# Substitutions in a minibinder against a Dickeya NUDIX hydrolase

The target is a NUDIX hydrolase from Dickeya.

Target sequence: MIRCACLVHYLNNQLLVVKPRNKNVWYLPGGKIDDGENIRSALIRELQEELNIQLREEDITYLRSVIGPSHDYFDDTLLHCFTTTAASLDIQPNNEIEQARYIAYGDVEVAPLVSTFIR

Starting binder sequence: NNKEIMKFYLKALMALAKAGDREGKRALINFAGEQLSEDEFEKVIEELEPFMKKLEEEEEAASQ

Backbone model:
């Protein structure tokens, strides 16, 4: 079981997703929680690394956790999902992330668990 | 009470993992995530993870 922290964020009913370089599917922003790392710290770290977004713990709110098939691995992925009340996000994808985008259903191919959040 | 509810989820999840019922395990984890608080759910997962790693090691050894 692979544990990840991720962001569920909407703008105009469209879901924020990212496309890593060398992959053909889109993911929620976030990533794997390091051993001994606090879940919220992992999310804040990943958002800064991937998108140059600087959020604090008070800027994020727990939404829910979901488990399902991983796109990249045999093991299932457990997502710890959070929302933000930040008025706007200044998204600047880093070298690992080819593009960040707000999507509706069917706009792009997403990893299995991402489809549960598309409006 | 919360402690007994968490033990129920953990015991049931361990039984499903031991039976190799991957879809049942997913369904029960998702249901627990909807029913439990964040802290309660995390405690269940923290106890479940070592048990699942042990099962994976036993399966790997049996396949040698």
């Amino acid at each position: 079981m692979i544990r990840c922290a991720c962001l569920v964020h909407y703008l105009n009913n469209q879901l924020l997703v990212v496309k890593p370089r060398n992959k053909n599917v889109w993911y929620l922003p976030g990533g794997k929680i390091d051993d001994g790392e606090n879940i919220r710290s992992a999310l804040i770290r990943e958002l800064q690394e991937e998108l140059n977004i600087q959020l604090r713990e008070e800027d994020i709110t727990y939404l829910r956790s979901v488990i399902g098939p991983s796109h990249d691995y045999f093991d299932d992925t457990l997502l710890h999902c959070f929302t933000t009340t930040a008025a706007s996000l200044d998204i600047q994808p880093n070298n690992e992330i080819e593009q960040a985008r707000y999507i509706a259903y069917g706009d792009v191919e997403v990893a299995p668990l991402v489809s549960t959040f598309i409006r | 009470n919360n402690k007994e509810i968490m033990k129920f989820y953990l015991k049931a999840l361990m039984a499903l993992a031991k039976a190799g019922d991957r879809e049942g395990k997913r369904a029960l984890i998702n249901f627990a995530g909807e029913q439990l608080s964040e802290d309660e759910f995390e405690k269940v997962i923290e106890e479940l993870e070592p048990f699942m790693k042990k099962l994976e090691e036993e399966e790997e050894a049996a396949s040698q």

Every structure and every judgment about binding here comes from prediction, not measurement.

## Step 1: Asn2Ser + Arg26Phe + Gly33Asn + Glu49Ile

On binder helix 2, Arg26 lies against target Ile67 and Pro69 and forms a salt bridge with Asp76, while Gly33 grazes target Ser65. Glu49, on helix 3, meets target Met1 and pairs with Arg3; Asn2, on helix 1, has no lasting contact. The predicted effect of replacing all four is strongly unfavorable for binding, so the starting design remains the parent sequence.

The binder shifts. Phe26 rests on target Ile67, Gly68 and Asp76, Asn33 hydrogen-bonds to the target's Ser65 backbone, and Ile49 reaches target Ile39. Salt bridges from binder positions 26, 38 and 49 disappear, which may explain the loss, though no single substitution can be blamed.

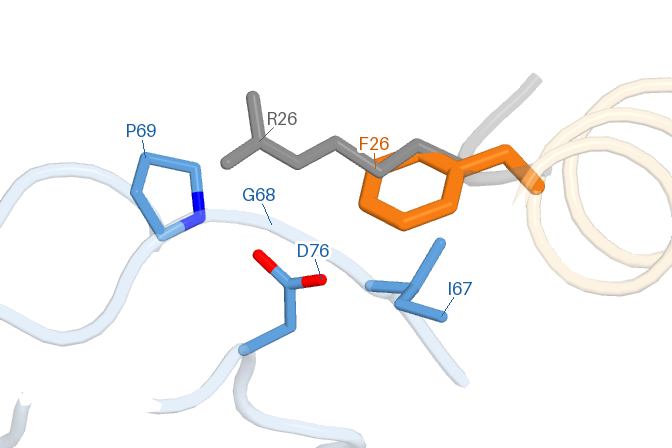
Arg26Phe, with the old side chain gray, the new one orange, and target Ile67, Gly68, Pro69 and Asp76 blue. Only one of the repeated predictions is pictured each time, with dashes for its possible hydrogen bonds; the description keeps to bonds found in a majority of the models.

## Step 2: Met52Ser

Binder Met52, on helix 3, makes no consistent contact with the target. Once it becomes serine, the predicted interaction is undermined, and the substitution is dropped.

Ser52 finds no partner either, but binder Arg22 loses its bonds to target Phe74 and Asp76. The effect looks indirect; perhaps methionine helps position the helices.

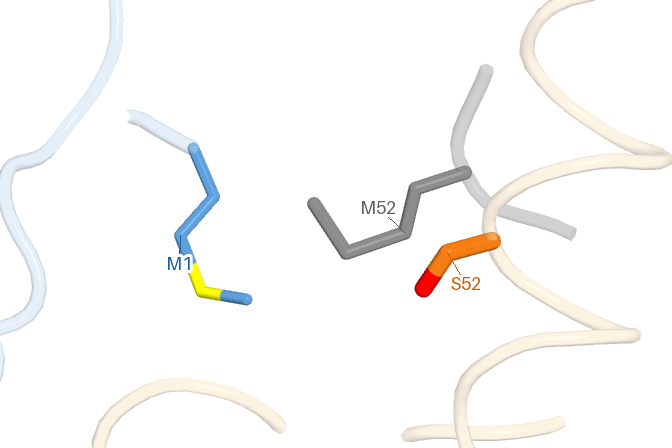
Met52Ser, shown with target Met1.

## Step 3: Glu42Asn

Glu42, on binder helix 3, forms a salt bridge with target Arg3. With asparagine here, the computed verdict is improved binding, and Glu42Asn enters the parent sequence.

The shorter, neutral side chain gives up the bridge and only brushes target Ile39 and His80. That ion pair appears dispensable, but the contacts do not explain the gain.

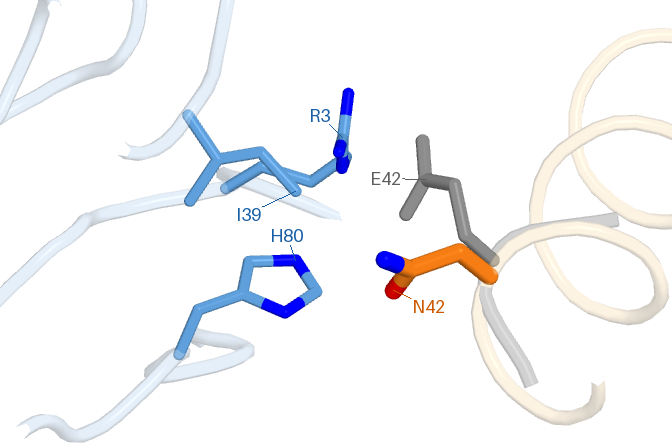
Glu42Asn among target Arg3, Ile39 and His80.

## Step 4: Lys25Arg + Arg26Tyr + Gly33Ser + Glu57Lys

Binder Lys25 and Glu57 have no regular target partners, Arg26 spans target Ile67, Pro69 and Asp76, and Gly33 skims target Ser65. For the binder carrying these substitutions, predicted association is on par with the parent sequence, which is retained.

Arg25 now bridges to target Asp76. Tyr26 hydrogen-bonds to the same carboxylate and covers target Ile67 through Pro69, while Ser33 bonds to target Tyr62 and the Ser65 backbone. These additions may simply offset the removal of Arg26.

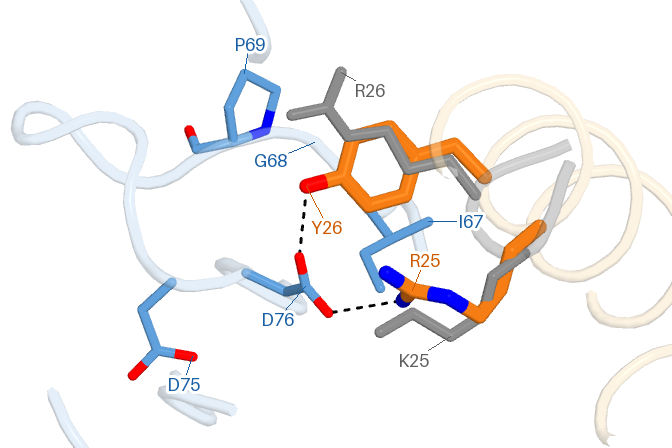
Arg26Tyr and Lys25Arg beside target Ile67, Gly68, Pro69, Asp75 and Asp76.

## Step 5: Met52Glu

Binder Met52, still without a stable target contact, becomes glutamate. The modelled effect on binding is strongly unfavorable, and methionine stays.

Glu52 does not engage the target. Elsewhere, some contacts appear, but binder Phe41 and Ile45 both leave target Leu78. A disturbed seating of helix 3 on this hydrophobic residue is a plausible cause.

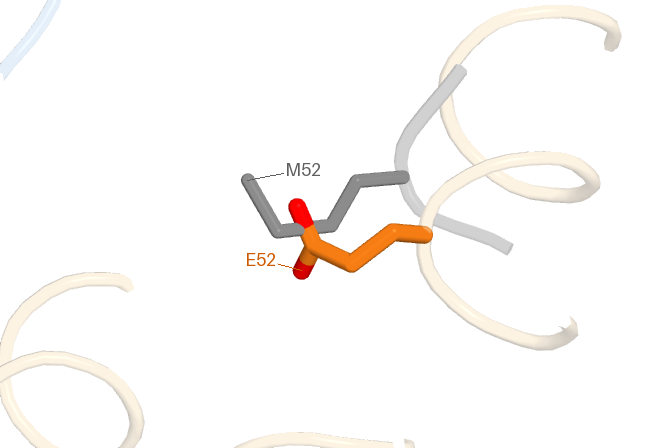
Met52Glu, with no target residue near enough to draw.

## Step 6: Arg22Lys + Ile29Val + Glu38Phe + Glu49Met

Binder Arg22 holds target Phe74 and Asp76, and Ile29 leans on target Ile67. Binder Glu38 pairs with target Arg40 and touches Tyr62, while Glu49 now only grazes target Met1 and Arg3. Once these substitutions are made, the predicted interaction is severely undermined, and none is kept.

The variant cannot be placed reliably, so there are no new contacts to read. Phenylalanine cannot replace the charge at 38, and lysine offers fewer hydrogen bonds than arginine at 22; either could contribute.

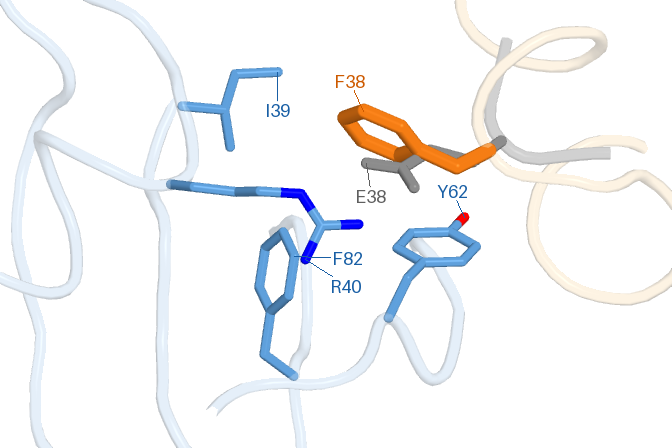
Glu38Phe with target Ile39, Arg40, Tyr62 and Phe82.

## Step 7: Gly33Ser

Gly33, on binder helix 2, scarcely reaches Ser65 in a target strand. The verdict for serine is improved predicted binding, and it joins Asn42 in the parent sequence.

Ser33 sits against target Ser65 and hydrogen-bonds to its backbone, and binder Ile45 and Glu49 regain their contacts with target Arg3. A small hydroxyl side chain probably suits this narrow space by satisfying an exposed backbone group; replacing glycine may also steady the helix.

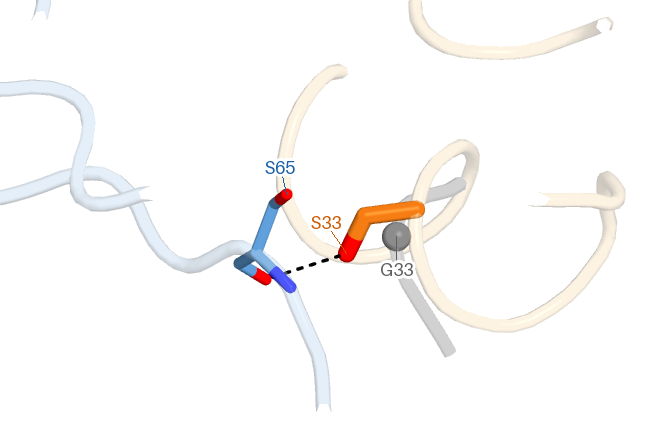
Gly33Ser next to target Ser65.

## Step 8: Glu56Arg

Glu56, on binder helix 3, lies near the like charge of target Asp75. With arginine here, modelled association is on par with the parent sequence, so glutamate remains.

Arg56 makes only glancing contact with target Met1 and Asp75. Reversing the charge yields no salt bridge, suggesting that this position is too peripheral to matter much.

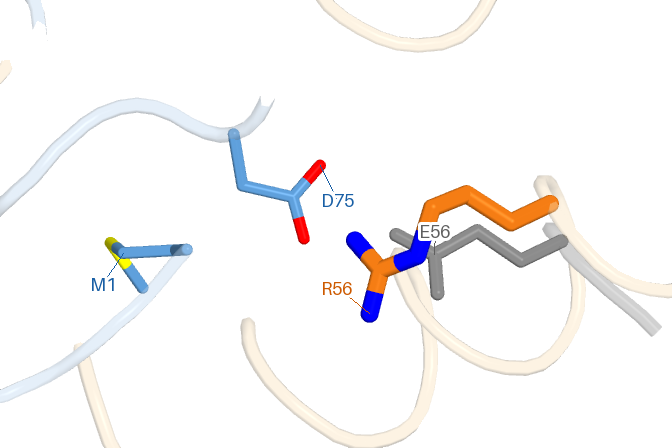
Glu56Arg near target Met1 and Asp75.

## Step 9: Ile5Met + Arg26Phe + Glu46Asp + Met52Glu

Binder Ile5 has no persistent target contact, and Arg26 engages target Ile67, Pro69 and Asp76. Binder Glu46 and Met52 brush target Arg3 and Met1, respectively. The combined effect is predicted to be unfavorable for binding, and the parent sequence stands.

Phe26 covers target Ile67 through Pro69 but cannot pair with the charge of Asp76. Binder Lys25 takes up that role and Asp46 bridges to target Arg3, while Arg22 loses its hydrogen bond to target Phe74. Met52Glu is a suspect given step 5, though it is not isolated here.

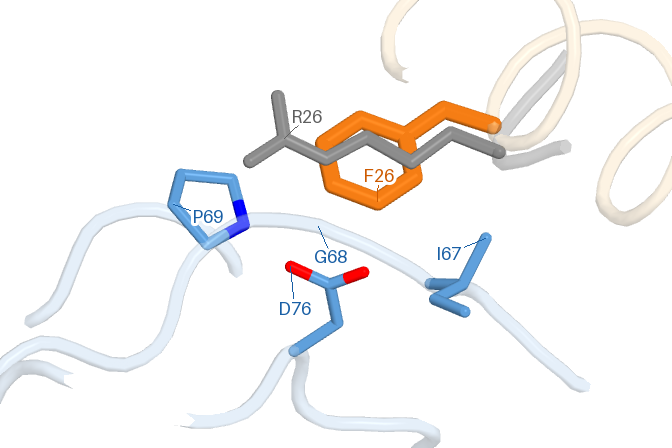
Arg26Phe against target Ile67, Gly68, Pro69 and Asp76.

## Step 10: Lys7Ala + Arg26Phe + Ser33Asn + Lys43Ser

Neither binder lysine holds the target, whereas Arg26 bridges to target Asp76 and Ser33 bonds to the target's Ser65 backbone. With all four replaced, the computed interaction is greatly weakened, and the set is discarded.

No dependable binding pose emerges. Phe26 and Asn33 also occur together in step 1, so losing the charge while enlarging residue 33 may unsettle helix 2.

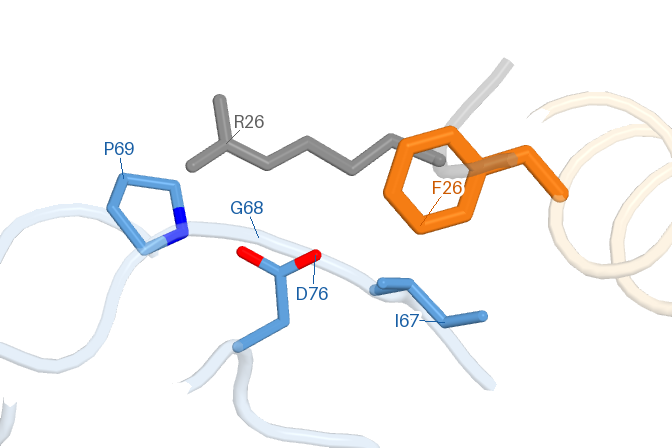
Arg26Phe, shown with target Ile67, Gly68, Pro69 and Asp76.

## Step 11: Arg26Ile

Binder Arg26, which lies on target Ile67 and Pro69 and pairs with Asp76, now changes alone. The verdict for isoleucine is steady predicted binding, and the parent sequence keeps arginine.

Ile26 still touches target Ile67 and Asp76, but the salt bridge goes, as does the hydrogen bond from binder Arg22 to target Phe74. Aliphatic packing can apparently stand in for the charge in this background.

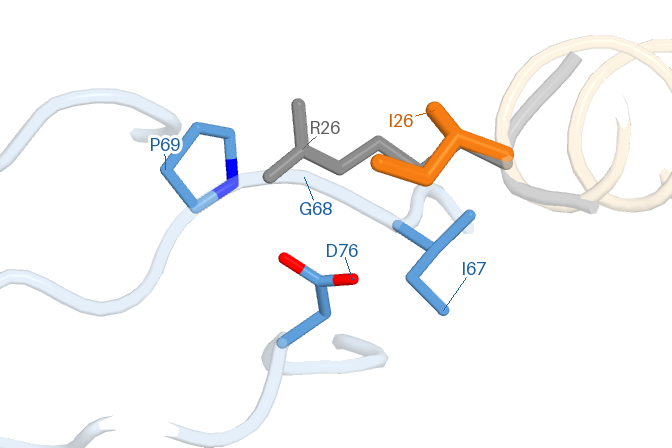
Arg26Ile beside target Ile67, Gly68, Pro69 and Asp76.

## Step 12: Met52Glu

With Ser33 in place, binder Met52 lightly touches target Met1. For the binder carrying glutamate here, predicted association is strongly disfavored relative to the parent sequence, which is unchanged.

Glu52 and binder Ile29 settle against target Met1, but Arg26 leaves target Pro69 and Phe41 leaves target Leu78. The Leu78 loss echoes step 5 and again suggests a cost paid elsewhere in the interface.

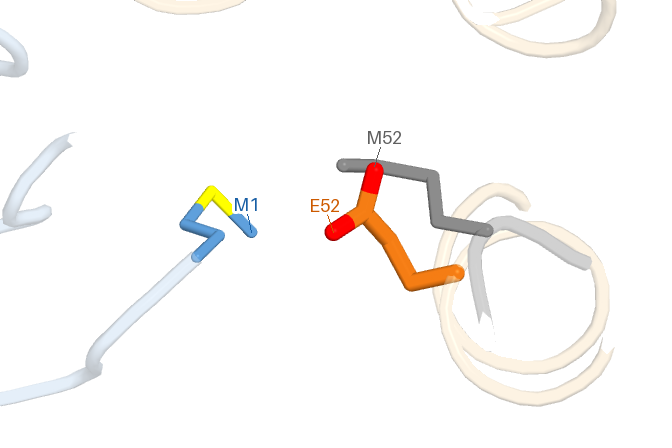
Met52Glu next to target Met1.

## Step 13: Lys25Arg + Phe31Asp + Glu49Ile + Met52Glu

Lys25 and Phe31, on binder helix 2, have no lasting target contacts. Glu49 rests on target Met1 and bridges to Arg3, and binder Met52 grazes that same Met1. The predicted effect is favorable for binding, and all four substitutions pass into the parent sequence.

Arg25 touches target Met1 and becomes a third arginine paired with Asp76, although binder Arg26 slips off target Ile67. Ile49 lies against target Met1 and Arg3 without a salt bridge, while Asp31 and Glu52 make little or no contact. The added ion pair and nonpolar packing are plausible contributors, but neither is tested alone. The contacts do not reveal why Glu52 is tolerated in this company.

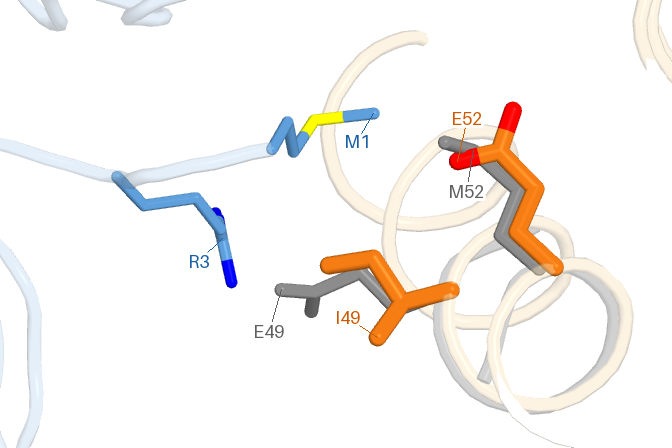
Glu49Ile and Met52Glu with target Met1 and Arg3.

## Step 14: Arg25Leu + Arg26Lys + Glu38Leu + Ile49Tyr

Binder Arg25 and Arg26 pair with target Asp76, Glu38 pairs with target Arg40, and Ile49 covers target Met1 and Arg3. Once they are replaced, the modelled interaction is badly undermined, and the parent sequence is retained.

The binder moves: residues 25, 26 and 49 lose their hold, Leu38 meets target Ile39, and even the unchanged Arg22 releases target Phe74 and Asp76. Removing charged anchors from both helices probably leaves too little to fix the orientation.

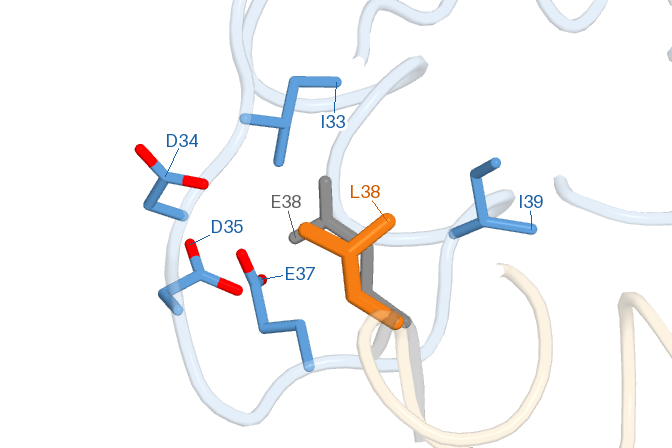
Glu38Leu, with the old binder superposed on the new pose, near target Ile33, Asp34, Asp35, Glu37 and Ile39.

## Step 15: Arg22Asn + Arg25Asn + Glu38Asp + Phe41Tyr

Binder Arg22 and Arg25 share target Asp76, Glu38 reaches target Arg40 and Tyr62, and Phe41 sits on target Ser65 and Leu78. The computed verdict is much worsened binding, and nothing is carried forward.

The variant's placement is uncertain. Losing two positive charges beside target Asp76 is a likely cost, although the shorter acid at 38 and the added hydroxyl at 41 could also matter.

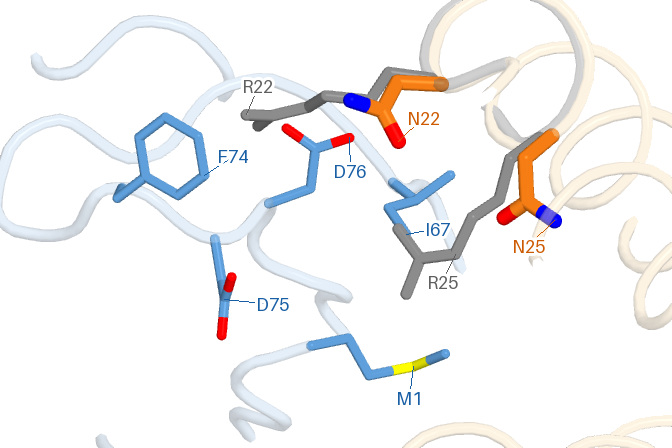
Arg22Asn and Arg25Asn, with the variant superposed on the earlier pose, beside target Met1, Ile67, Phe74, Asp75 and Asp76.

## Step 16: Glu46Asp

Glu46, on binder helix 3, only just reaches target Arg3. For the aspartate variant, expected association matches that of the parent sequence, and Glu46 stays.

Asp46 forms a salt bridge with target Arg3 to no clear benefit. As in step 3, pairing with this arginine seems worth little, perhaps because water competes well for these charges.

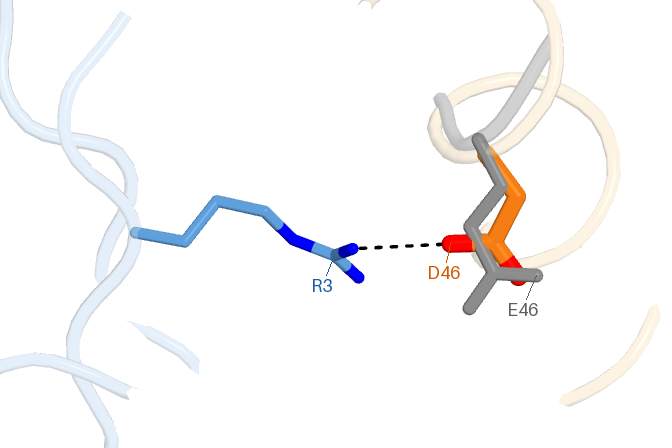
Glu46Asp beside target Arg3.

## Step 17: Arg26Ser

Binder Arg26 now rests on target Pro69 and bridges to Asp76. The predicted effect of serine is strongly unfavorable for binding, so arginine is kept.

No trustworthy pose is found. Serine removes both charge and bulk, and since isoleucine is tolerated in an earlier parent sequence, the missing bulk may be the greater problem.

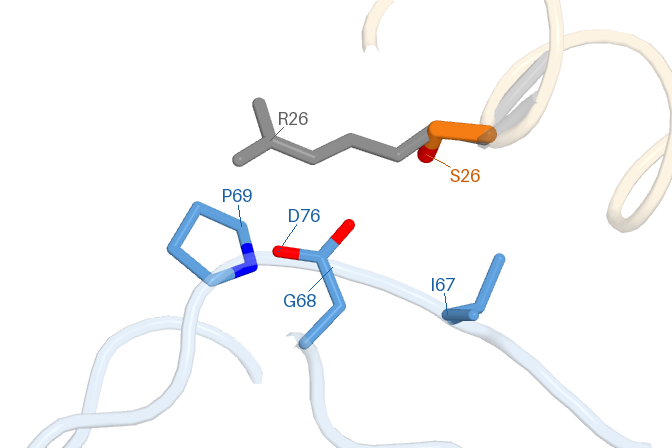
Arg26Ser, with the variant superposed on the earlier pose, near target Ile67, Gly68, Pro69 and Asp76.

## Step 18: Arg26His

The same binder arginine, in contact with target Pro69 and Asp76, becomes histidine. Once this substitution is made, the predicted interaction is weakened, and it is not adopted.

His26 touches target Ile67 and Gly68 and hydrogen-bonds to Asp76, but binder Arg22 comes away from target Phe74. The polar, mostly neutral ring probably supplies neither arginine's ion pair nor isoleucine's hydrophobic surface, though it fills more space than serine.

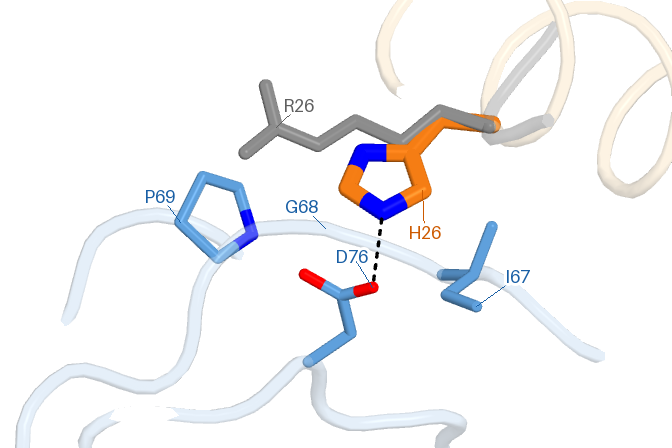
Arg26His against target Ile67, Gly68, Pro69 and Asp76.

## The resulting binder and what the target wants

The best design comes from step 13 and carries Lys25Arg + Phe31Asp + Gly33Ser + Glu42Asn + Glu49Ile + Met52Glu. It is predicted to bind far better than the starting design, with a confidently modelled interface.

Final binder sequence: NNKEIMKFYLKALMALAKAGDREGRRALINDASEQLSEDEFNKVIEELIPFEKKLEEEEEAASQ

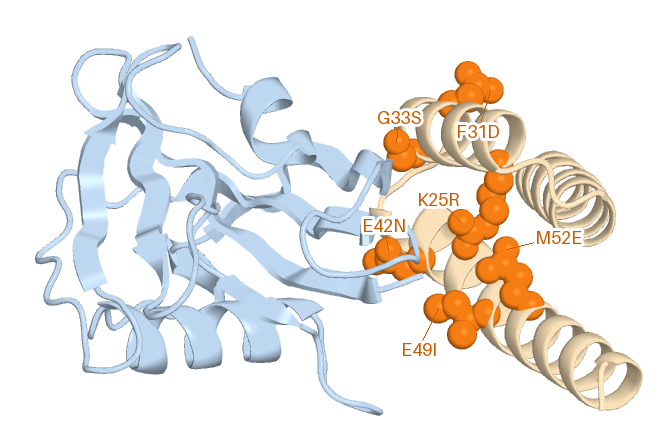
The final complex, with the target pale blue, the binder pale orange, and side chains that differ from the start as orange spheres.

On binder helix 2, the predictions favor arginines at 22, 25 and 26 around target Asp76. Position 26 seems to need a substantial side chain, with isoleucine a workable alternative in one background. Along the target strand, binder Ile29 supplies a nonpolar contact with Ile67 and binder Asn30 bonds to that residue's backbone. At 33, serine is favored over glycine, reaching the backbone of target Ser65.

On helix 3, the favored designs keep acidic Glu38 opposite target Arg40 and hydrophobic Phe41 and Ile45 on target Leu78, and the best adds Ile49 against target Met1 and Arg3; none of these positions is varied alone. Neutral asparagine is preferred to glutamate at 42, while an extra salt bridge from 46 or a charge reversal at 56 brings no clear gain.

The predictions argue against serine or histidine at 26, and against changing the arginine cluster and Glu38 together. They also disfavor replacing Met52 alone with serine or glutamate, despite its scant contact with the target: Glu52 appears in a favored design only alongside Arg25, Asp31 and Ile49.